The surface this minibinder covered on D-ribose pyranase from Actinomycetota was a patchwork of helices and loops. One target helix presented a tryptophan and a tyrosine between arginines, while nearby loops offered asparagines for hydrogen bonding and leucines for nonpolar packing. The 88-residue binder lay against this patch with its first and third helices.

Target sequence: MLIGIDPVLTGSMLKALDDMGHSDGVLIVDANFPAHRTNVRVFEAPGVDIVRMTHAVASVLSLDEDHPPVLMESNLSPRPSVQDEIVAATGVVEHEMVDRWAYYDLAREAYCVIATGELRLWANVLLRKGLPFSQAS

Starting binder: SMEGMTEEEKEAFLEAAENAAATLLNNSLYEVVEELKGKNPPEQIEILEDVLEVLEEILEELKEFGFDTALIRVFIKEAEEPIEKLKQ

This is the structural model for those sequences.
Amino acid sequence: MLIGIDPVLTGSMLKALDDMGHSDGVLIVDANFPAHRTNVRVFEAPGVDIVRMTHAVASVLSLDEDHPPVLMESNLSPRPSVQDEIVAATGVVEHEMVDRWAYYDLAREAYCVIATGELRLWANVLLRKGLPFSQAS
Amino acid sequence: SMEGMTEEEKEAFLEAAENAAATLLNNSLYEVVEELKGKNPPEQIEILEDVLEVLEEILEELKEFGFDTALIRVFIKEAEEPIEKLKQ
């Protein structure tokens, strides 16, 4: 157990997040996302919801200011409320919406995927690693 | 019987049906995107048309039992769009 780190972040997740280079992405996905079909580096977190995992990752990963978080476009109006919760959990306001087709390309390009047990739909977020001196607190 | 279900049980049933539909669509769309690199469009269209058939069956069941159909209709539209592009 590490002081100041949410225990939902396993040692293997922390290693992957540390190994990520500037602008590499970690994709955090709901239970319906085809994580293992899109990426070879998948961490399972079936007992963790998307909001808790997003907050945990954002607490240890400096986010890229030039490439904000990316969520999946639902084409619903209003959009699924879980997406507002995810944005709040990232700690930043600015974000992008990308359609499902393009989102699978982002998933293949991500450094890793964290597959949560979130059952709400369109509950996915891509976080890109920034430089270590931003948002240190 | 639907009449014997609590509101919590009805919500869980709808959520399970929507998640099953989402999983089906996600897997099929991934196959189409991955196979675009070397597959012919008729095969890709057939995959998506089979998915549409299942989604429409789910839609009809939800309508019959009085559940909300908004999300399933979005999934149906998401499957129809690539079919139209592949037919061009």

All structures and outcomes here were computed, and none has been tested experimentally. A script chose each candidate's mutations and applied them to the best binder so far, called the parent sequence.

## Candidate 1: positions 15 and 26

The first candidate combined Glu15 to Trp with Asn26 to Gln, both in the binder's first helix. Glu15 had grazed target Leu119, while Asn26 had rested on target Pro34 and hydrogen-bonded to Asn32, Arg100 and Tyr104. With these mutations, the binder's predicted hold loosened. No reliable bound structure emerged, leaving the cause unclear.

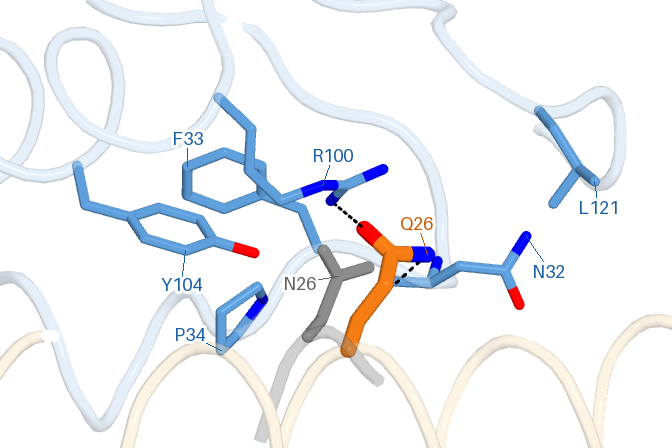
Asn26 to Gln near target Asn32, Pro34, Arg100 and Tyr104, with the old side chain gray, the new one orange and target residues blue. Dashes in these pictures mark polar contacts in a single prediction; the text follows the consensus of the predictions, so the two can differ.

## Candidate 2: positions 30 and 31

Further along that helix came Tyr30 to Glu and Glu31 to Tyr. Tyr30 had lain against target Arg37, Thr38, Tyr104 and Arg108, hydrogen-bonding to the Arg37 backbone, and Glu31 had formed a salt bridge with Arg37. The computed effect on binding was a large reduction. The binder could not be placed with confidence, perhaps because ring and charge had each left their partners.

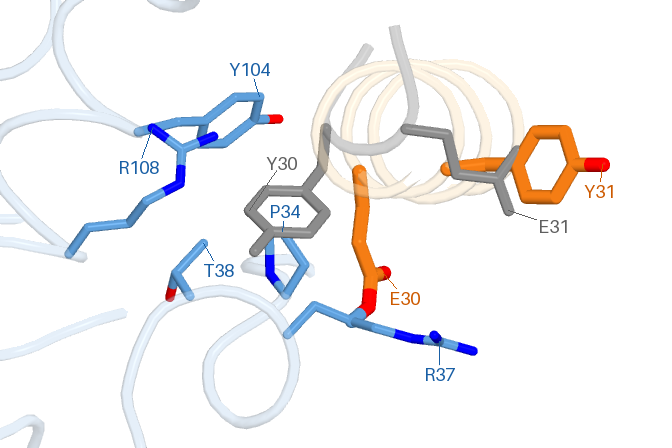
Tyr30 to Glu and Glu31 to Tyr near target Arg37, Thr38 and Tyr104.

## Candidate 3: position 78

The binder's third helix was altered by Glu78 to Gln, at a salt bridge with target Arg100. Its modelled grip loosened, and its position became uncertain. Glutamine has nearly the shape of glutamate but is neutral, which suggested that the charge mattered.

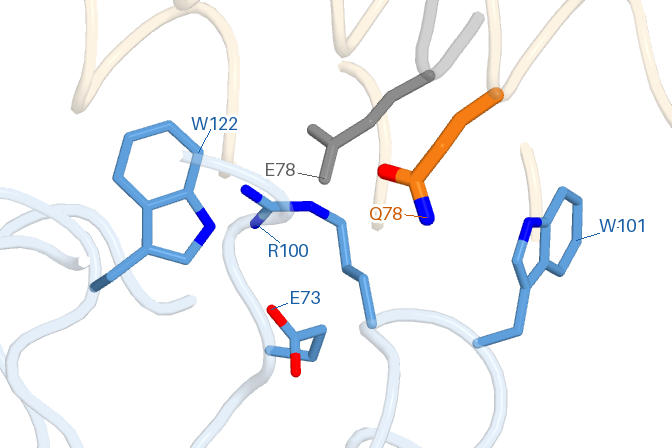
Glu78 to Gln, overlaid on the parent's pose, near target Arg100 and Trp101.

## Candidate 4: positions 33 and 82

Val33 to Phe in the first helix and Pro82 to Ala in the third replaced residues that had touched target Trp101. The variant showed a predicted affinity gain and became the parent sequence.

Both new residues still met Trp101, and the phenylalanine also reached target Tyr104. Elsewhere, binder Glu15, Asn27 and Tyr30 gained contacts, while Asn26 and Phe75 lost some. Better aromatic packing may have helped, as may removing a helix-disrupting proline.

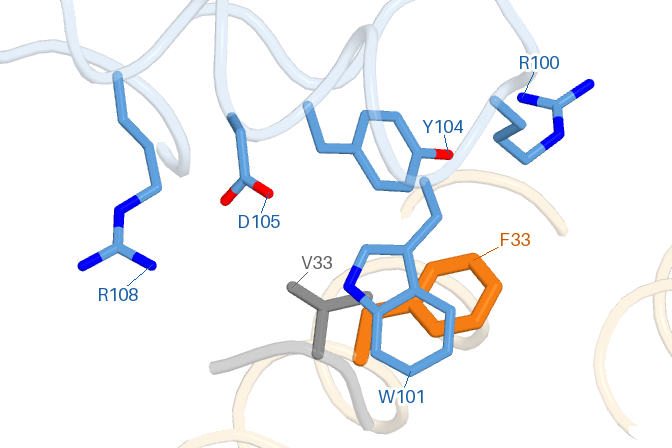
Val33 to Phe beside target Trp101, Tyr104, Asp105 and Arg108.

## Candidate 5: positions 19 and 30

Asn19 to Arg was paired with Tyr30 to Phe. Asn19 had touched target Leu119, and Tyr30 had nestled among target Pro34, Arg37, Thr38 and Tyr104. Predicted affinity fell sharply, with no dependable pose. Phenylalanine lacks the hydroxyl for bonding to the Arg37 backbone, a plausible cost, although the new arginine could also have been responsible.

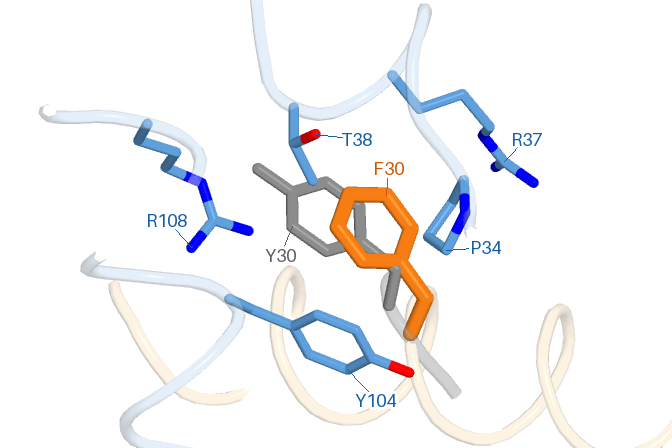
Tyr30 to Phe among target Pro34, Arg37, Thr38 and Tyr104.

## Candidate 6: positions 29 and 36

Leu29 to Val and Leu36 to Val shortened two first-helix side chains. Leu29 had leaned on target Arg100, whereas Leu36 had no consistent partner. The predicted hold loosened greatly, and no clear binding geometry remained. Valine branches close to the backbone and suits helices less well than leucine, which may have contributed.

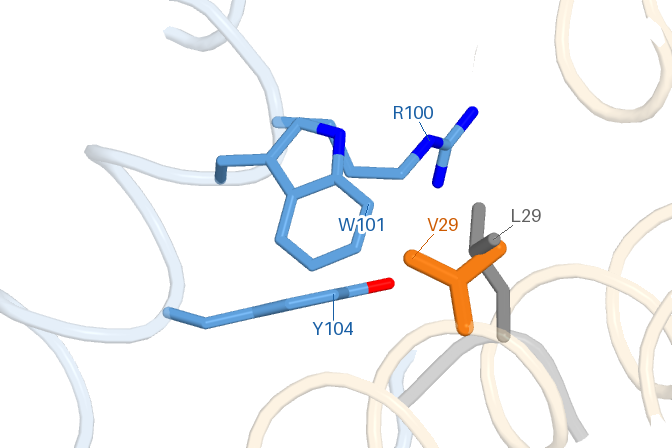
Leu29 to Val facing target Arg100, Trp101 and Tyr104.

## Candidate 7: positions 19 and 75

Asn19 to Trp and Phe75 to Trp enlarged residues that had met target Leu119 and Arg100, respectively. The expected effect on binding was a severe reduction. Either bulky ring might have crowded the interface, but the pose was too uncertain to tell.

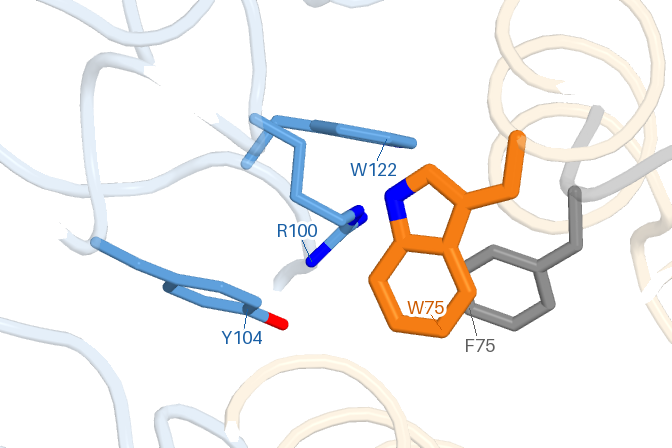
Phe75 to Trp, overlaid on the parent's pose, near target Arg100, Tyr104 and Trp122.

## Candidate 8: position 29

Leu29 to Ala trimmed the side chain resting on target Arg100. The binder's predicted grip tightened greatly, and this became the parent sequence.

Ala29 only brushed target Arg100, Trp101 and Tyr104, but binder Ala22 now met target Leu121, and binder Asn26 gained a backbone hydrogen bond to target Tyr104. A small, helix-friendly residue probably let the surrounding helix settle more snugly, so doing less at one position could help its neighbours.

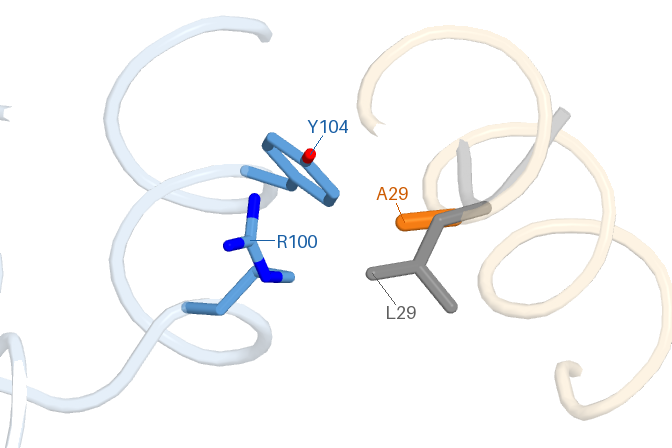
Leu29 to Ala beside target Arg100 and Tyr104.

## Candidate 9: positions 36 and 81

Next came Leu36 to Met and Glu81 to Lys. Leu36 had made no lasting target contact, and Glu81 had hydrogen-bonded to target Asn75. Computed affinity rose, and both mutations entered the parent sequence.

Met36 reached target Trp101, as did binder Ala29 and Ala82. Lys81 kept the hydrogen bond and also lay against Asn75, whose backbone now bonded to binder Lys77. Either flexible new side chain could have improved the fit.

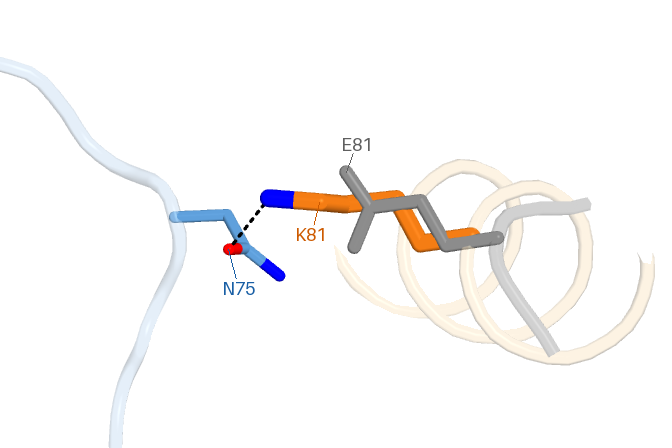
Glu81 to Lys next to target Asn75.

## Candidate 10: positions 15 and 30

Glu15 to Tyr accompanied Tyr30 to Gln. Glu15 had touched target Leu119, while Tyr30 had filled its niche by target Pro34 and Tyr104, hydrogen-bonding to Arg37 and Arg108. The modelled hold loosened drastically, leaving no trustworthy pose. Losing the tyrosine ring was a plausible cause, though it was not tested alone.

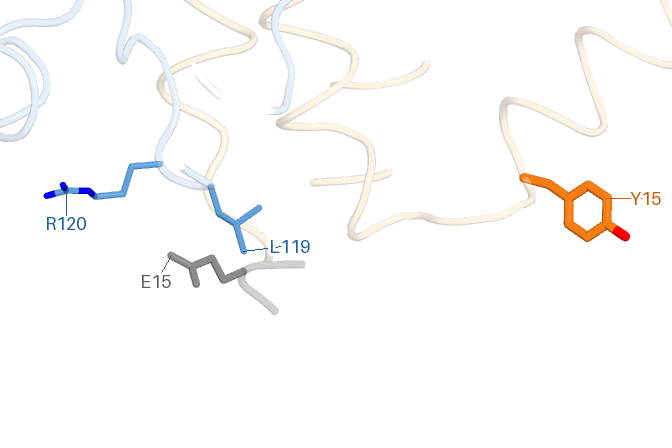
Glu15 to Tyr, overlaid on the parent's pose, near target Leu119 and Arg120.

## Candidate 11: positions 29 and 75

Ala29 to Phe and Phe75 to Trp changed residues that had contacted target Trp101 and Arg100, respectively. The predicted effect was a large reduction in binding.

Phe29 pressed against target Arg100, Trp101 and Tyr104, while Trp75 only skimmed Arg100 and Trp122. Binder Glu15, Glu18 and Asn19 lost their packing on target Leu119 and Leu121, as though the added bulk had levered that end of the helix away.

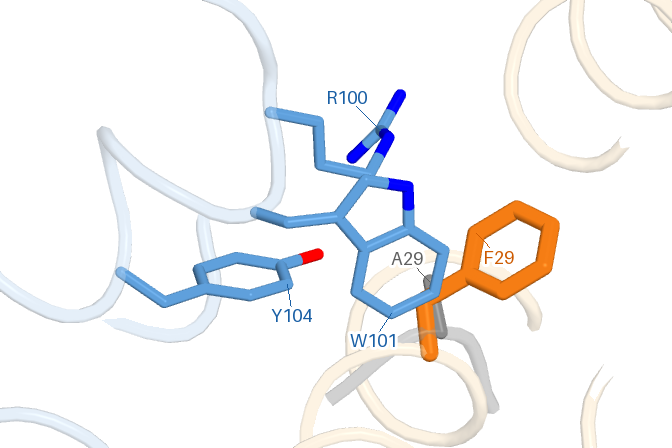
Ala29 to Phe facing target Arg100, Trp101 and Tyr104.

## Candidate 12: position 85

Lys85 to Glu reversed a third-helix charge that had paired with target Asp99. The computed grip stayed about the same, and the parent sequence was kept. Glu85 now put a negative charge near Asp99, so the contacts did not explain this tolerance.

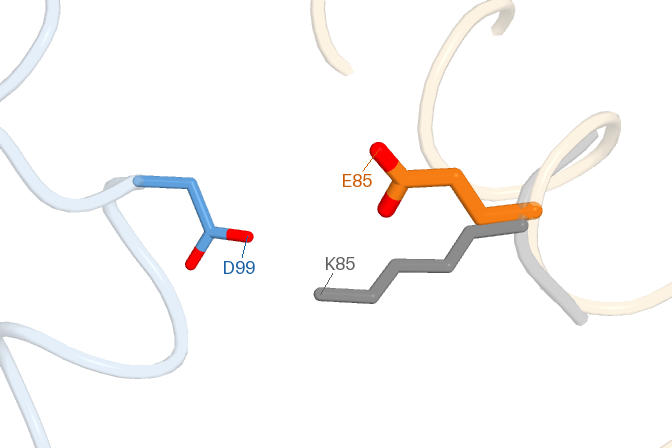
Lys85 to Glu next to target Asp99.

## Candidate 13: position 78

Glu78 to Thr replaced the residue that had both packed against target Arg100 and formed a salt bridge with it. The variant showed a large predicted affinity loss. The binder adopted a different pose, with Thr78 touching target Ala31 and Leu119 and hydrogen-bonding to Asn32. Together with the earlier glutamine, this suggested that the salt bridge anchored the third helix.

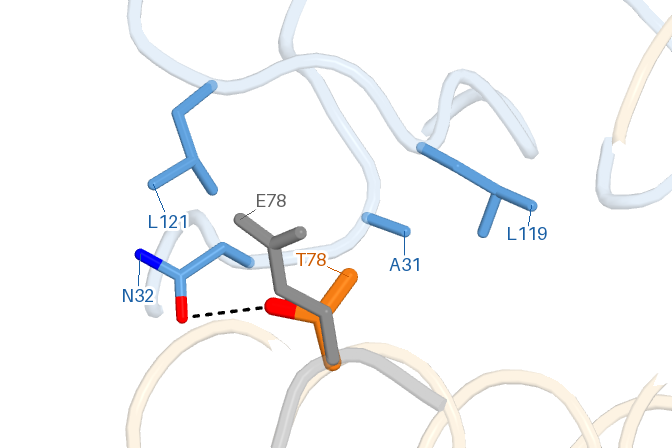
Glu78 to Thr near target Ala31, Asn32 and Leu119, with the old binder overlaid on the new pose.

## Candidate 14: position 26

Asn26 to Gln returned alone, at a residue that had hydrogen-bonded to target Asn32 and Arg100. Predicted affinity stayed roughly where it was, and the mutation was not kept.

Gln26 retained those bonds, added a bond to target Tyr104 and lay against Pro34 and Arg100, while binder Ala82 lost touch with target Trp101. Either amide seemed acceptable, casting suspicion on Trp15 in the first candidate, although the parent sequence had since changed.

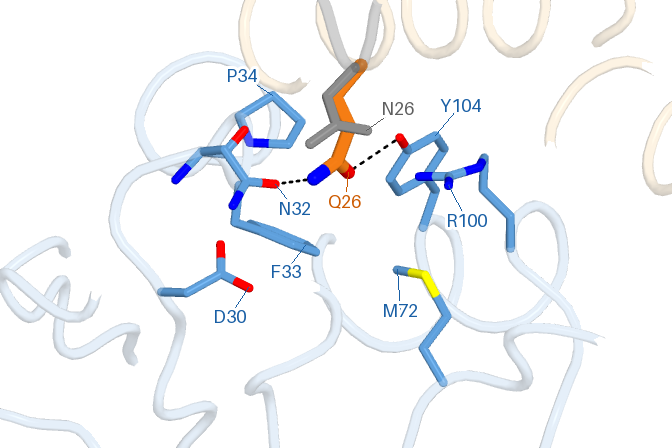
Asn26 to Gln among target Asn32, Pro34, Arg100 and Tyr104.

## Candidate 15: positions 33 and 80

Phe33 to Val was combined with Glu80 to Lys. Binder Phe33 had spanned target Trp101, Tyr104, Asp105 and Arg108, whereas Glu80 had no regular target partner. The expected hold loosened greatly, and the pose became unreliable. The missing ring was the likelier cause, but the charge reversal could not be excluded.

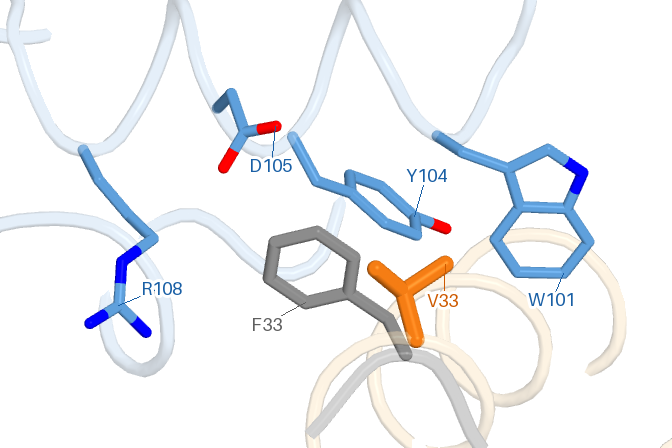
Phe33 to Val, overlaid on the parent's pose, near target Trp101 and Tyr104.

## Candidate 16: positions 19 and 31

Asn19 to Tyr came with Glu31 to Trp. Asn19 had hydrogen-bonded to target Asn32 and touched Leu119, and Glu31 had paired with target Arg37. The modelled effect on binding was a steep reduction. Tyr19 touched the same partners without the hydrogen bond, Trp31 found no stable contact, and nearby first-helix packing was lost. The rings apparently could not replace the polar interactions.

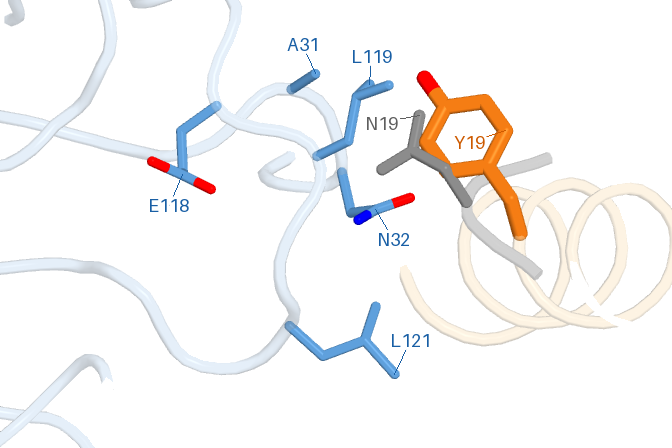
Asn19 to Tyr beside target Asn32, Leu119 and Leu121.

## Candidate 17: positions 19 and 33

The binder was altered by Asn19 to Arg and Phe33 to Met. Asn19 had engaged target Asn32 and Leu119, and Phe33 had covered target Trp101, Tyr104, Asp105 and Arg108. The predicted grip loosened severely.

Arg19 kept only Leu119, and Met33 only Trp101 and Tyr104. Binder Glu15, Glu18 and Ala22 also lost their packing on the target's leucines, so either site may have contributed.

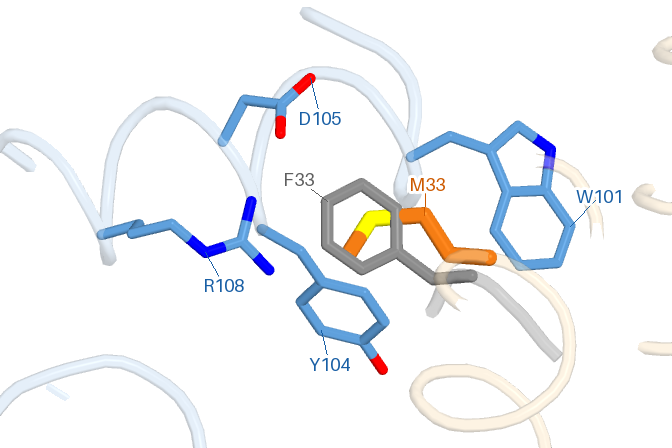
Phe33 to Met facing target Trp101, Tyr104, Asp105 and Arg108.

## Candidate 18: position 27

Asn27 to Thr changed a first-helix residue that had touched and hydrogen-bonded to target Arg37. The variant roughly matched the parent sequence in predicted affinity and was not adopted. Thr27 kept the packing without the bond, suggesting that the bond contributed little.

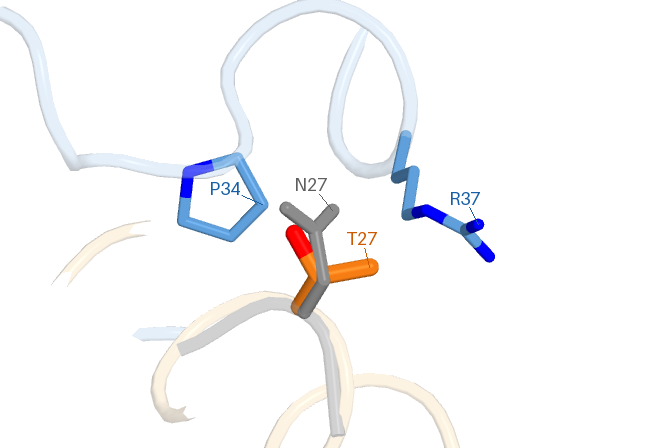
Asn27 to Thr near target Pro34 and Arg37.

## Candidate 19: position 82

Ala82 to Met lengthened a side chain that had rested on target Trp101. Computed affinity stayed about where it was, and the parent sequence stood. Met82 still met Trp101, now joined by binder Val32. There appeared to be room for bulk here, but little reward.

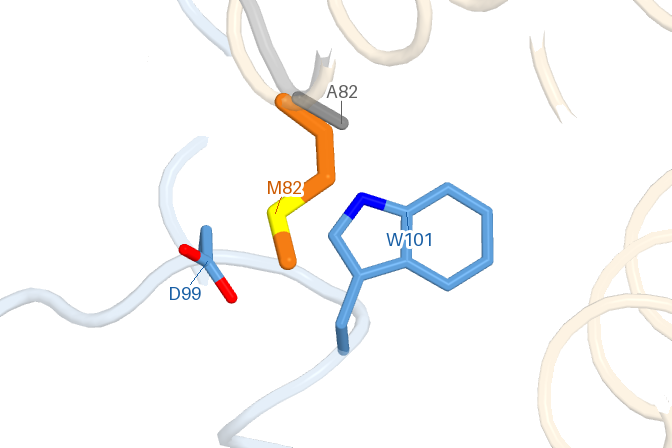
Ala82 to Met beside target Asp99 and Trp101.

## What the predictions favored

The best design was candidate 9, predicted to bind far better than the start. It carried Leu29 to Ala, Val33 to Phe, Leu36 to Met, Glu81 to Lys and Pro82 to Ala.

Final binder: SMEGMTEEEKEAFLEAAENAAATLLNNSAYEVFEEMKGKNPPEQIEILEDVLEVLEEILEELKEFGFDTALIRVFIKEAEKAIEKLKQ

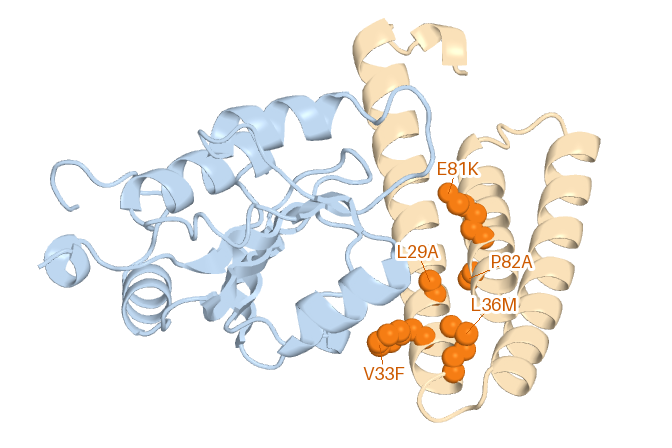
The final complex, with the target pale blue, the binder pale orange and side chains that differ from the start as orange spheres.

Around target Trp101 and Tyr104, the predictions favored carefully sized nonpolar side chains: a small alanine at binder position 29, phenylalanine at 33, methionine at 36, and alanine or methionine at 82. Only the benefit of Ala29 was shown in isolation.

They also favored specific polar partners. The clearest was a negative charge at binder position 78, facing target Arg100. Paired mutations pointed, less directly, to binder Tyr30 and Glu31 at target Arg37, binder Asn19 at target Asn32, and binder Lys81 at target Asn75. Binder position 26 accepted either amide, 27 accepted threonine, and 85 tolerated a charge reversal.

The changes to avoid, on these predictions, were neutralizing binder Glu78, replacing Tyr30 or Phe33, and probably putting valine or an aromatic ring at 29 or extra bulk at 15, 19 or 75. The favored binder kept its first helix seated all the way from target Leu119 to Trp101, with its third helix anchored at target Arg100.